# Nanobody variants against the toxin HigB-2

The target is HigB-2, the toxin of a bacterial toxin–antitoxin pair. The site spans its N-terminal strand and the adjoining helix, part of the sheet, and the C-terminal helix with the loop before it.

Target sequence: MVIIETPIFTRRIQAVLADDEYRLLQDQLVQQPDAGKIIPGSGGLRKLRWSADGRGKRGGIRVIYYWFVSPEVILMLFAYPKNERDDLTTDQLKQLKKIVEGEFR

Starting nanobody: EVQLLESGGGEVQPGGSLRLSCAASGFTFNAYFLSWYRQAPGKQREWVSEIIAPSFIFYAESVKGRFTISRDNAKNTLYLQMSSLRAEDTAVYYCAKEELRYRGKGPAHWGQGTLVTVKP

A model of the two together, with the target as the first chain:
Amino acid sequence: MVIIETPIFTRRIQAVLADDEYRLLQDQLVQQPDAGKIIPGSGGLRKLRWSADGRGKRGGIRVIYYWFVSPEVILMLFAYPKNERDDLTTDQLKQLKKIVEGEFR
Amino acid sequence: EVQLLESGGGEVQPGGSLRLSCAASGFTFNAYFLSWYRQAPGKQREWVSEIIAPSFIFYAESVKGRFTISRDNAKNTLYLQMSSLRAEDTAVYYCAKEELRYRGKGPAHWGQGTLVTVKP
């Protein structure tokens, strides 16, 4: 299993999770790549609701990612704290999907 | 070949304004995240702003409310409108094509940079 990150995902995850907390999130996705629900109409983007129980500075976070089954790759697209924003708009999801299509056509 | 050419730097007084441009070629411009970075003398290069689309823009805390990033996909050009400039904004500013990262590596394609100097 290979995990690849967008630059914005890397910057945002480092701001909200300690390294050991991010390792737990990665381990969960490696064991269960379909843990996040497919976002309807997104072309297969998944949203995972996650928290480091009792330890997070901002409470729960949302992670937007794409899972390639063969070869197995998890593309970490975006992350945000629950209290920072509502769900991504249709246009924002479309822009994230273009990243998937541009890199793995 | 990927090419990024920054322009628009210069000397300004504190509180002044400048508009930086980055002309891009050699790739499908509208398919990529685009960013501005800067490097002050003796410091590491730091991220300033990133744009995916007009509805999907991000800024470093130190520049929020003062800088505006935009892109013109028809002209393959990235912009940074800077206002309320301060001495700490003095740096070489770089345009970057953002790419996916294996193990946290930074962008592979940078411009040559344009110098912004804020003088009293």

All structures and binding effects described here are computed predictions, and none has been measured. Residues are numbered sequentially along each chain, not by an antibody scheme. Each mutant is made from and compared with the parent, the best design so far, and a swap is carried forward only where stated.

## 1. E98R

Binder Glu98, in CDR3, rests against target Pro7. The E98R mutant is predicted to bind less avidly than the parent. It has no reliable pose, but a positive charge may be unwelcome near target Arg11.

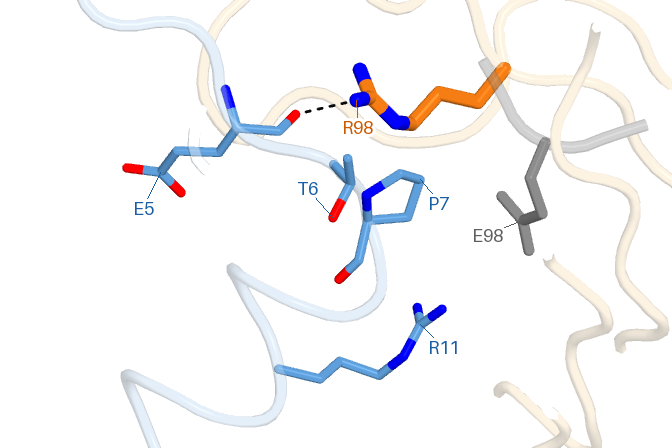
E98R is shown with the old side chain in gray, the new one in orange, and target Glu5, Thr6, Pro7 and Arg11 in blue. Here and below, any dashes link polar atoms that lie close in one sampled model; the description keeps to bonds found in a majority of the models.

## 2. E98L

E98L puts a hydrophobic side chain in place of the same glutamate beside target Pro7. This swap impairs predicted binding, and its placement is uncertain. Since both a positive and a neutral replacement fall short, the acid itself probably helps.

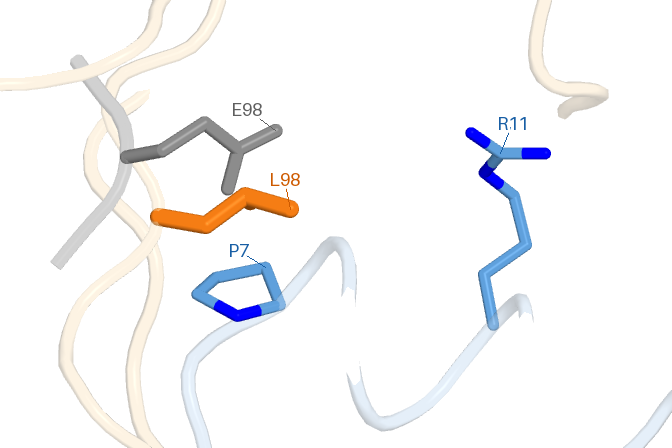
E98L is shown beside target Pro7 and Arg11.

## 3. F56H

Here F56H is examined, replacing a CDR2 phenylalanine that lies against target Phe78, Gln92 and Leu96. Predicted binding is greatly diminished. No dependable pose emerges, though the smaller, more polar ring plausibly suits this largely hydrophobic patch poorly.

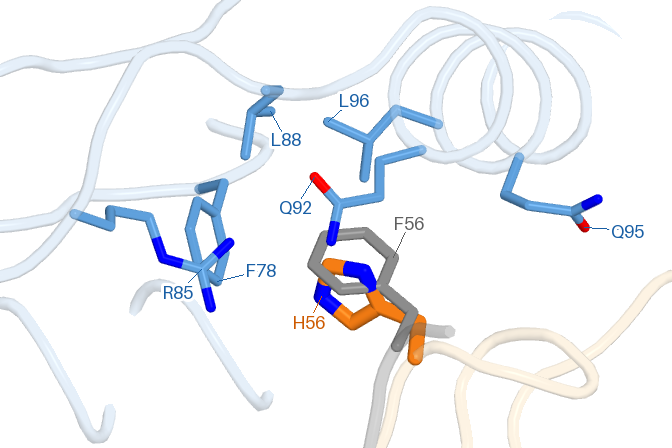
F56H is laid onto the parent's pose, near target Phe78, Leu88, Gln92 and Leu96.

## 4. F56N

F56N exchanges the same ring, with its contacts to target Phe78, Gln92 and Leu96, for a short amide. The swap is a predicted loss for binding. The pose is unresolved, but asparagine presumably cannot supply the ring's nonpolar surface.

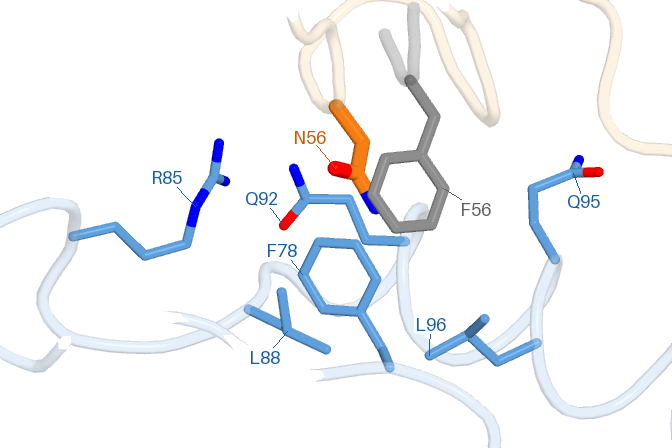
F56N is shown among target Phe78, Gln92 and Leu96.

## 5. F56T

F56T places a small, branched residue where the ring meets target Phe78 and Leu96. With this swap, modelled binding weakens, again without a trustworthy pose. Lost hydrophobic bulk fits all three replacements, although it does not explain why histidine costs the most.

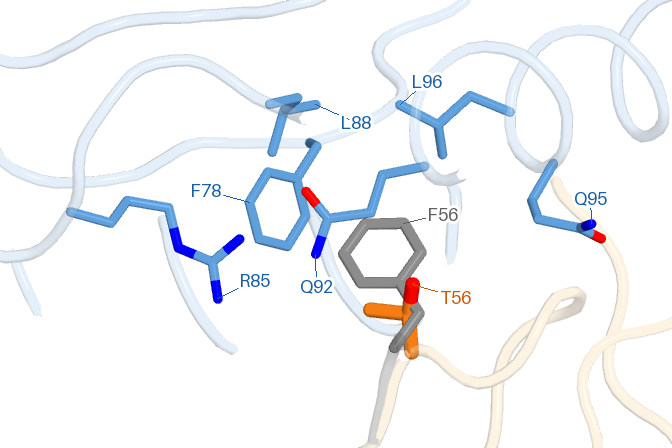
F56T is overlaid on the parent's pose, with target Phe78, Gln92 and Leu96.

## 6. S55M

Binder Ser55, in CDR2, hydrogen-bonds to target Asp91 and makes a backbone hydrogen bond with target Gln92. Introduced into the binder, S55M lowers the expected affinity. The geometry is uncertain, but methionine lacks the hydroxyl and may be too long to sit so close to the helix.

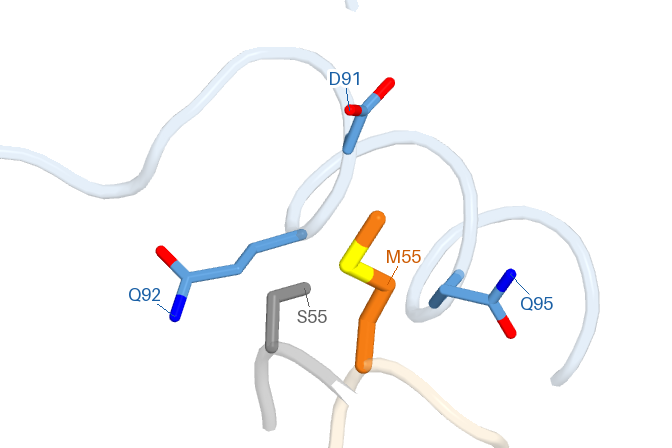
S55M is shown with target Asp91, Gln92 and Gln95.

## 7. P54D

Binder Pro54, in CDR2, makes no consistent contact with the target. The P54D mutant is predicted to bind far more avidly and becomes the parent.

Asp54 forms a salt bridge with target Lys98 and a backbone hydrogen bond with target Gln95. Binder Tyr32 gains contacts with target Lys98 and Gly102, and binder Phe33 with target Thr6. Meanwhile, binder Ser55 loses its backbone bond to target Gln92, and binder Leu100 leaves target Ile4. The charge pair probably anchors CDR2 to the C-terminal helix, and removing proline may also let the loop settle.

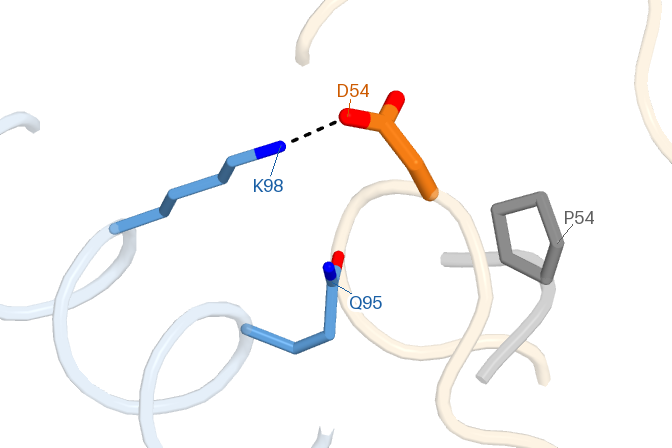
P54D is shown by target Gln95 and Lys98, with the old binder laid onto the new pose.

## 8. L100S

Binder Leu100, in CDR3, sits against target Thr6, Leu75 and Glu103. L100S severely impairs predicted binding and leaves no well-defined pose. Leucine likely fills a hollow between the sheet and the C-terminal helix that a small, polar serine leaves empty.

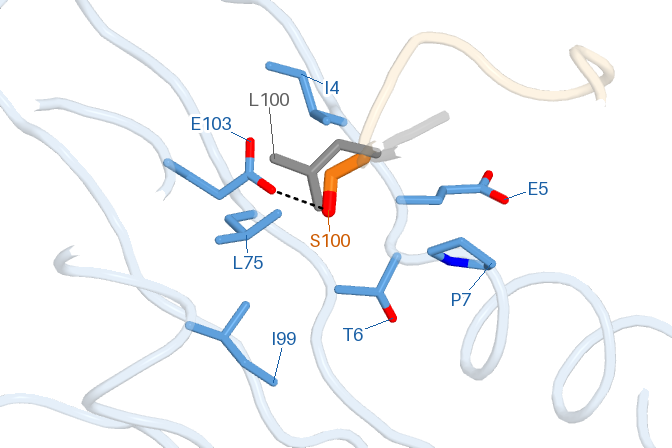
L100S is shown amid target Thr6, Leu75, Ile99 and Glu103.

## 9. I52L

I52L alters a CDR2 isoleucine that touches target Ile8, Leu96 and Ile99. Computed binding is sharply diminished.

Leu52 keeps target Ile99 but exchanges the other two for Gln95. Binder Tyr32 and Ala53 both lose target Lys98, and Tyr32 also loses Gly102, while binder Phe33 and Leu100 regain target Ile8 and Ile4, respectively. Because the two residues are isomers, shape is the likely cause: isoleucine's branching seems to fit where the two helices meet.

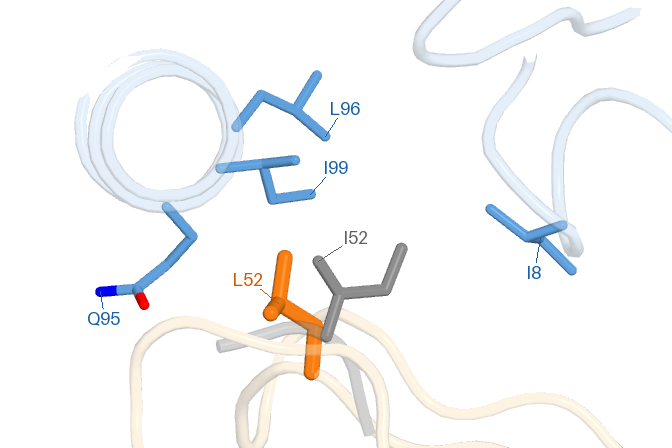
I52L is shown with target Ile8, Gln95, Leu96 and Ile99.

## 10. Y32V

Binder Tyr32, in CDR1, lies along target Lys98, Ile99 and Gly102. Y32V is essentially neutral for predicted binding, and the parent stands. Val32 has no lasting target contact, and binder Ser55 loses its hydrogen bond to target Asp91. The contacts do not explain why these losses cost so little.

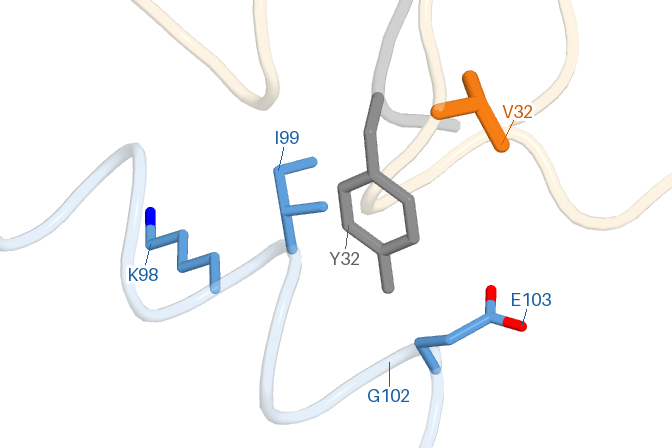
Y32V is shown near target Lys98, Ile99 and Gly102.

## 11. Y32L

Y32L replaces the same tyrosine, against target Lys98, Ile99 and Gly102, with leucine. With this swap, predicted binding improves, and the mutant becomes the parent. Leu32 retains the Lys98 and Ile99 contacts. It may reach the helix where valine cannot, while fitting more comfortably than tyrosine.

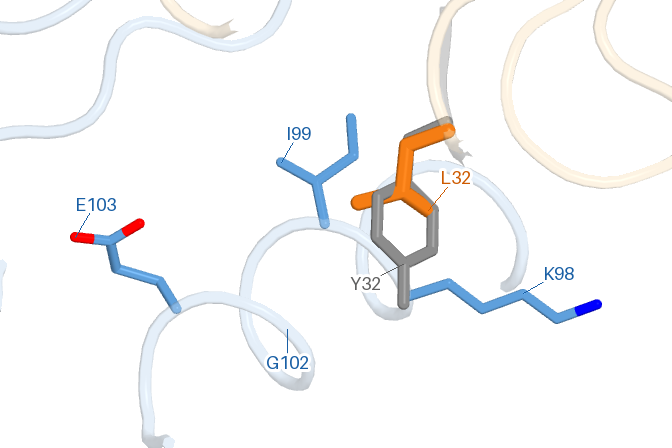
Y32L is shown beside target Lys98, Ile99 and Gly102.

## 12. Y102D

Binder Tyr102, in CDR3, leans on target Val2. Introducing Y102D compromises the modelled affinity. Asp102 only grazes target Ile3, although binder Leu100 picks up target Ile99. A short, charged side chain is probably poor cover for the hydrophobic start of this strand.

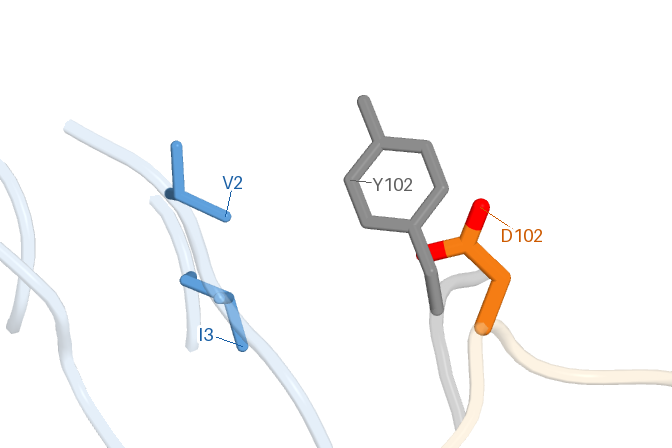
Y102D is shown with target Val2 and Ile3.

## 13. F56V

In the current parent, binder Phe56 contacts target Phe78, Leu88, Gln92, Gln95 and Leu96. The F56V mutant is expected to bind less avidly. Val56 merely brushes Gln92, and binder Leu32, Ile52 and Ala53 lose target Lys98, Ile8 and Gln95, respectively. Hydrophobicity apparently does not suffice without the ring's reach.

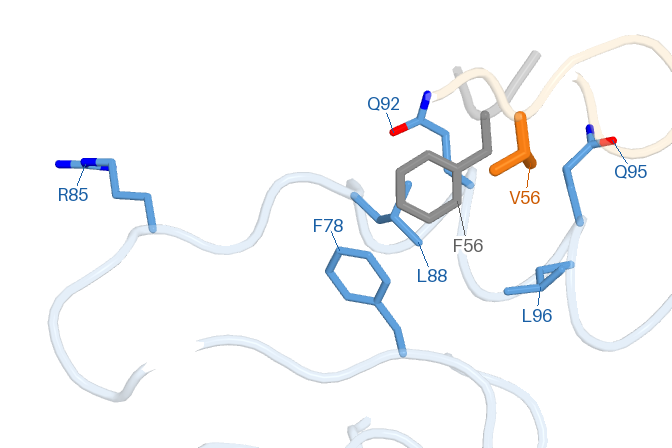
F56V is shown among target Phe78, Leu88, Gln92, Gln95 and Leu96.

## 14. R101K

Binder Arg101, in CDR3, forms a backbone-to-backbone hydrogen bond with target Glu5, touches Pro7 and Thr10, and lies near the like charge of target Arg11. R101K leaves predicted binding about where it is and is not kept. Lys101 preserves the bond and the packing, without the close approach to Arg11. The backbone bond, which either residue can make, may matter more than the charged tip.

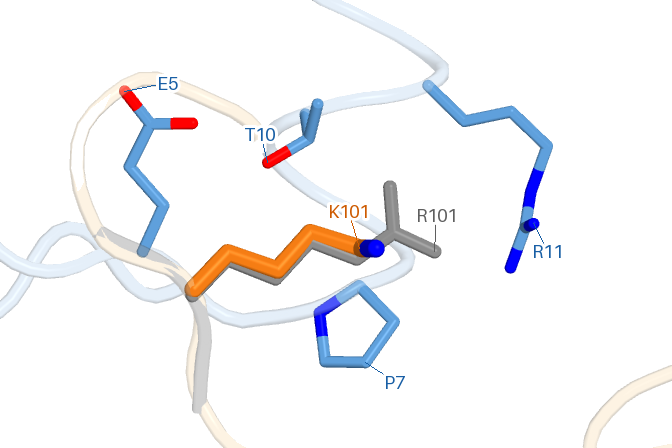
R101K is shown with target Glu5, Pro7, Thr10 and Arg11.

## 15. F58K

Here F58K is examined, at a CDR2 phenylalanine that meets target Ile8 and Phe78. Predicted binding is greatly diminished, and the binder cannot be placed reliably. Pressing a charge against this nonpolar surface is probably costly.

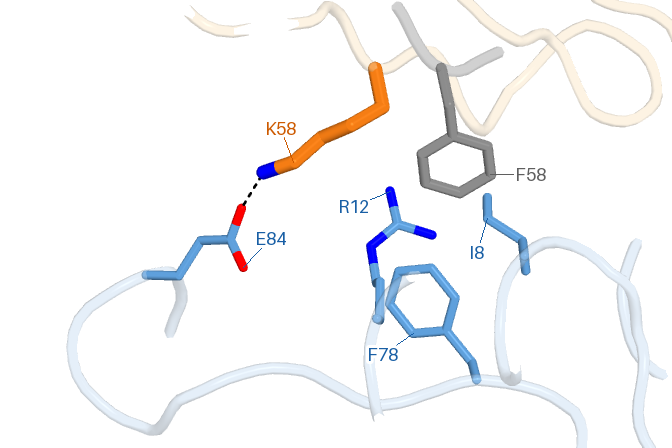
F58K is shown near target Ile8, Arg12, Phe78 and Glu84.

## 16. F58V

F58V trades the same ring, against target Ile8 and Phe78, for a small hydrophobic residue. The swap is a predicted gain for binding and is kept. Val58 touches only Ile8, so the contacts do not explain the gain. A compact side chain may ease crowding while keeping the patch nonpolar.

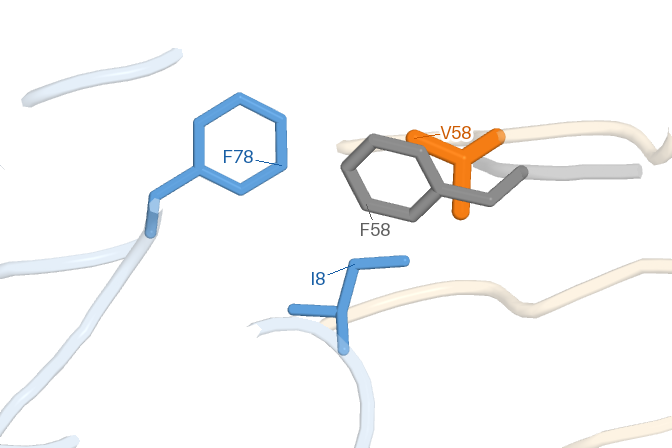
F58V is shown with target Ile8 and Phe78.

## The final design and what the predictions favor

The best design carries Y32L, P54D and F58V. It is predicted to bind far better than the starting nanobody, with a confidently modelled interface.

Final sequence: EVQLLESGGGEVQPGGSLRLSCAASGFTFNALFLSWYRQAPGKQREWVSEIIADSFIVYAESVKGRFTISRDNAKNTLYLQMSSLRAEDTAVYYCAKEELRYRGKGPAHWGQGTLVTVKP

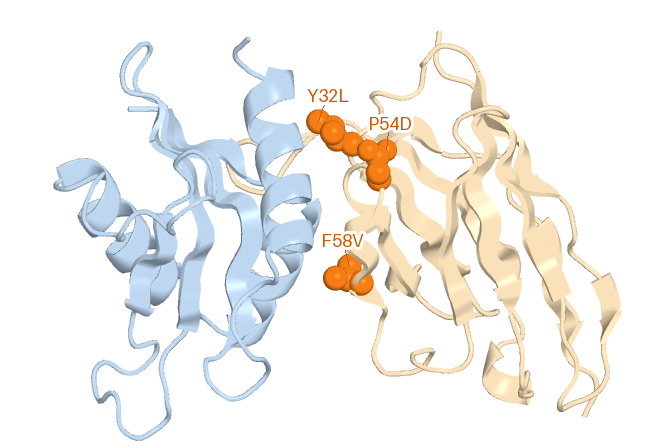
The final complex is shown with the target in pale blue, the binder in pale orange and the changed side chains as orange spheres.

Along the target's C-terminal helix, the predictions favor an acid at binder position 54, opposite target Lys98, and a small hydrogen-bonding residue at 55. Around them, the binder's hydrophobic residues do best in particular shapes: leucine at 32, isoleucine at 52, a full phenyl ring at 56 and a compact valine at 58.

At the target's N-terminal segment, they favor a CDR3 with glutamate at 98, leucine at 100 and tyrosine at 102, while either arginine or lysine serves at 101.

The swaps predicted to cost most put polar or charged residues at binder positions 56, 58 or 100, or move the branch at 52. Shrinking 56, lengthening 55, removing the acid at 98 and placing one at 102 are also disfavored.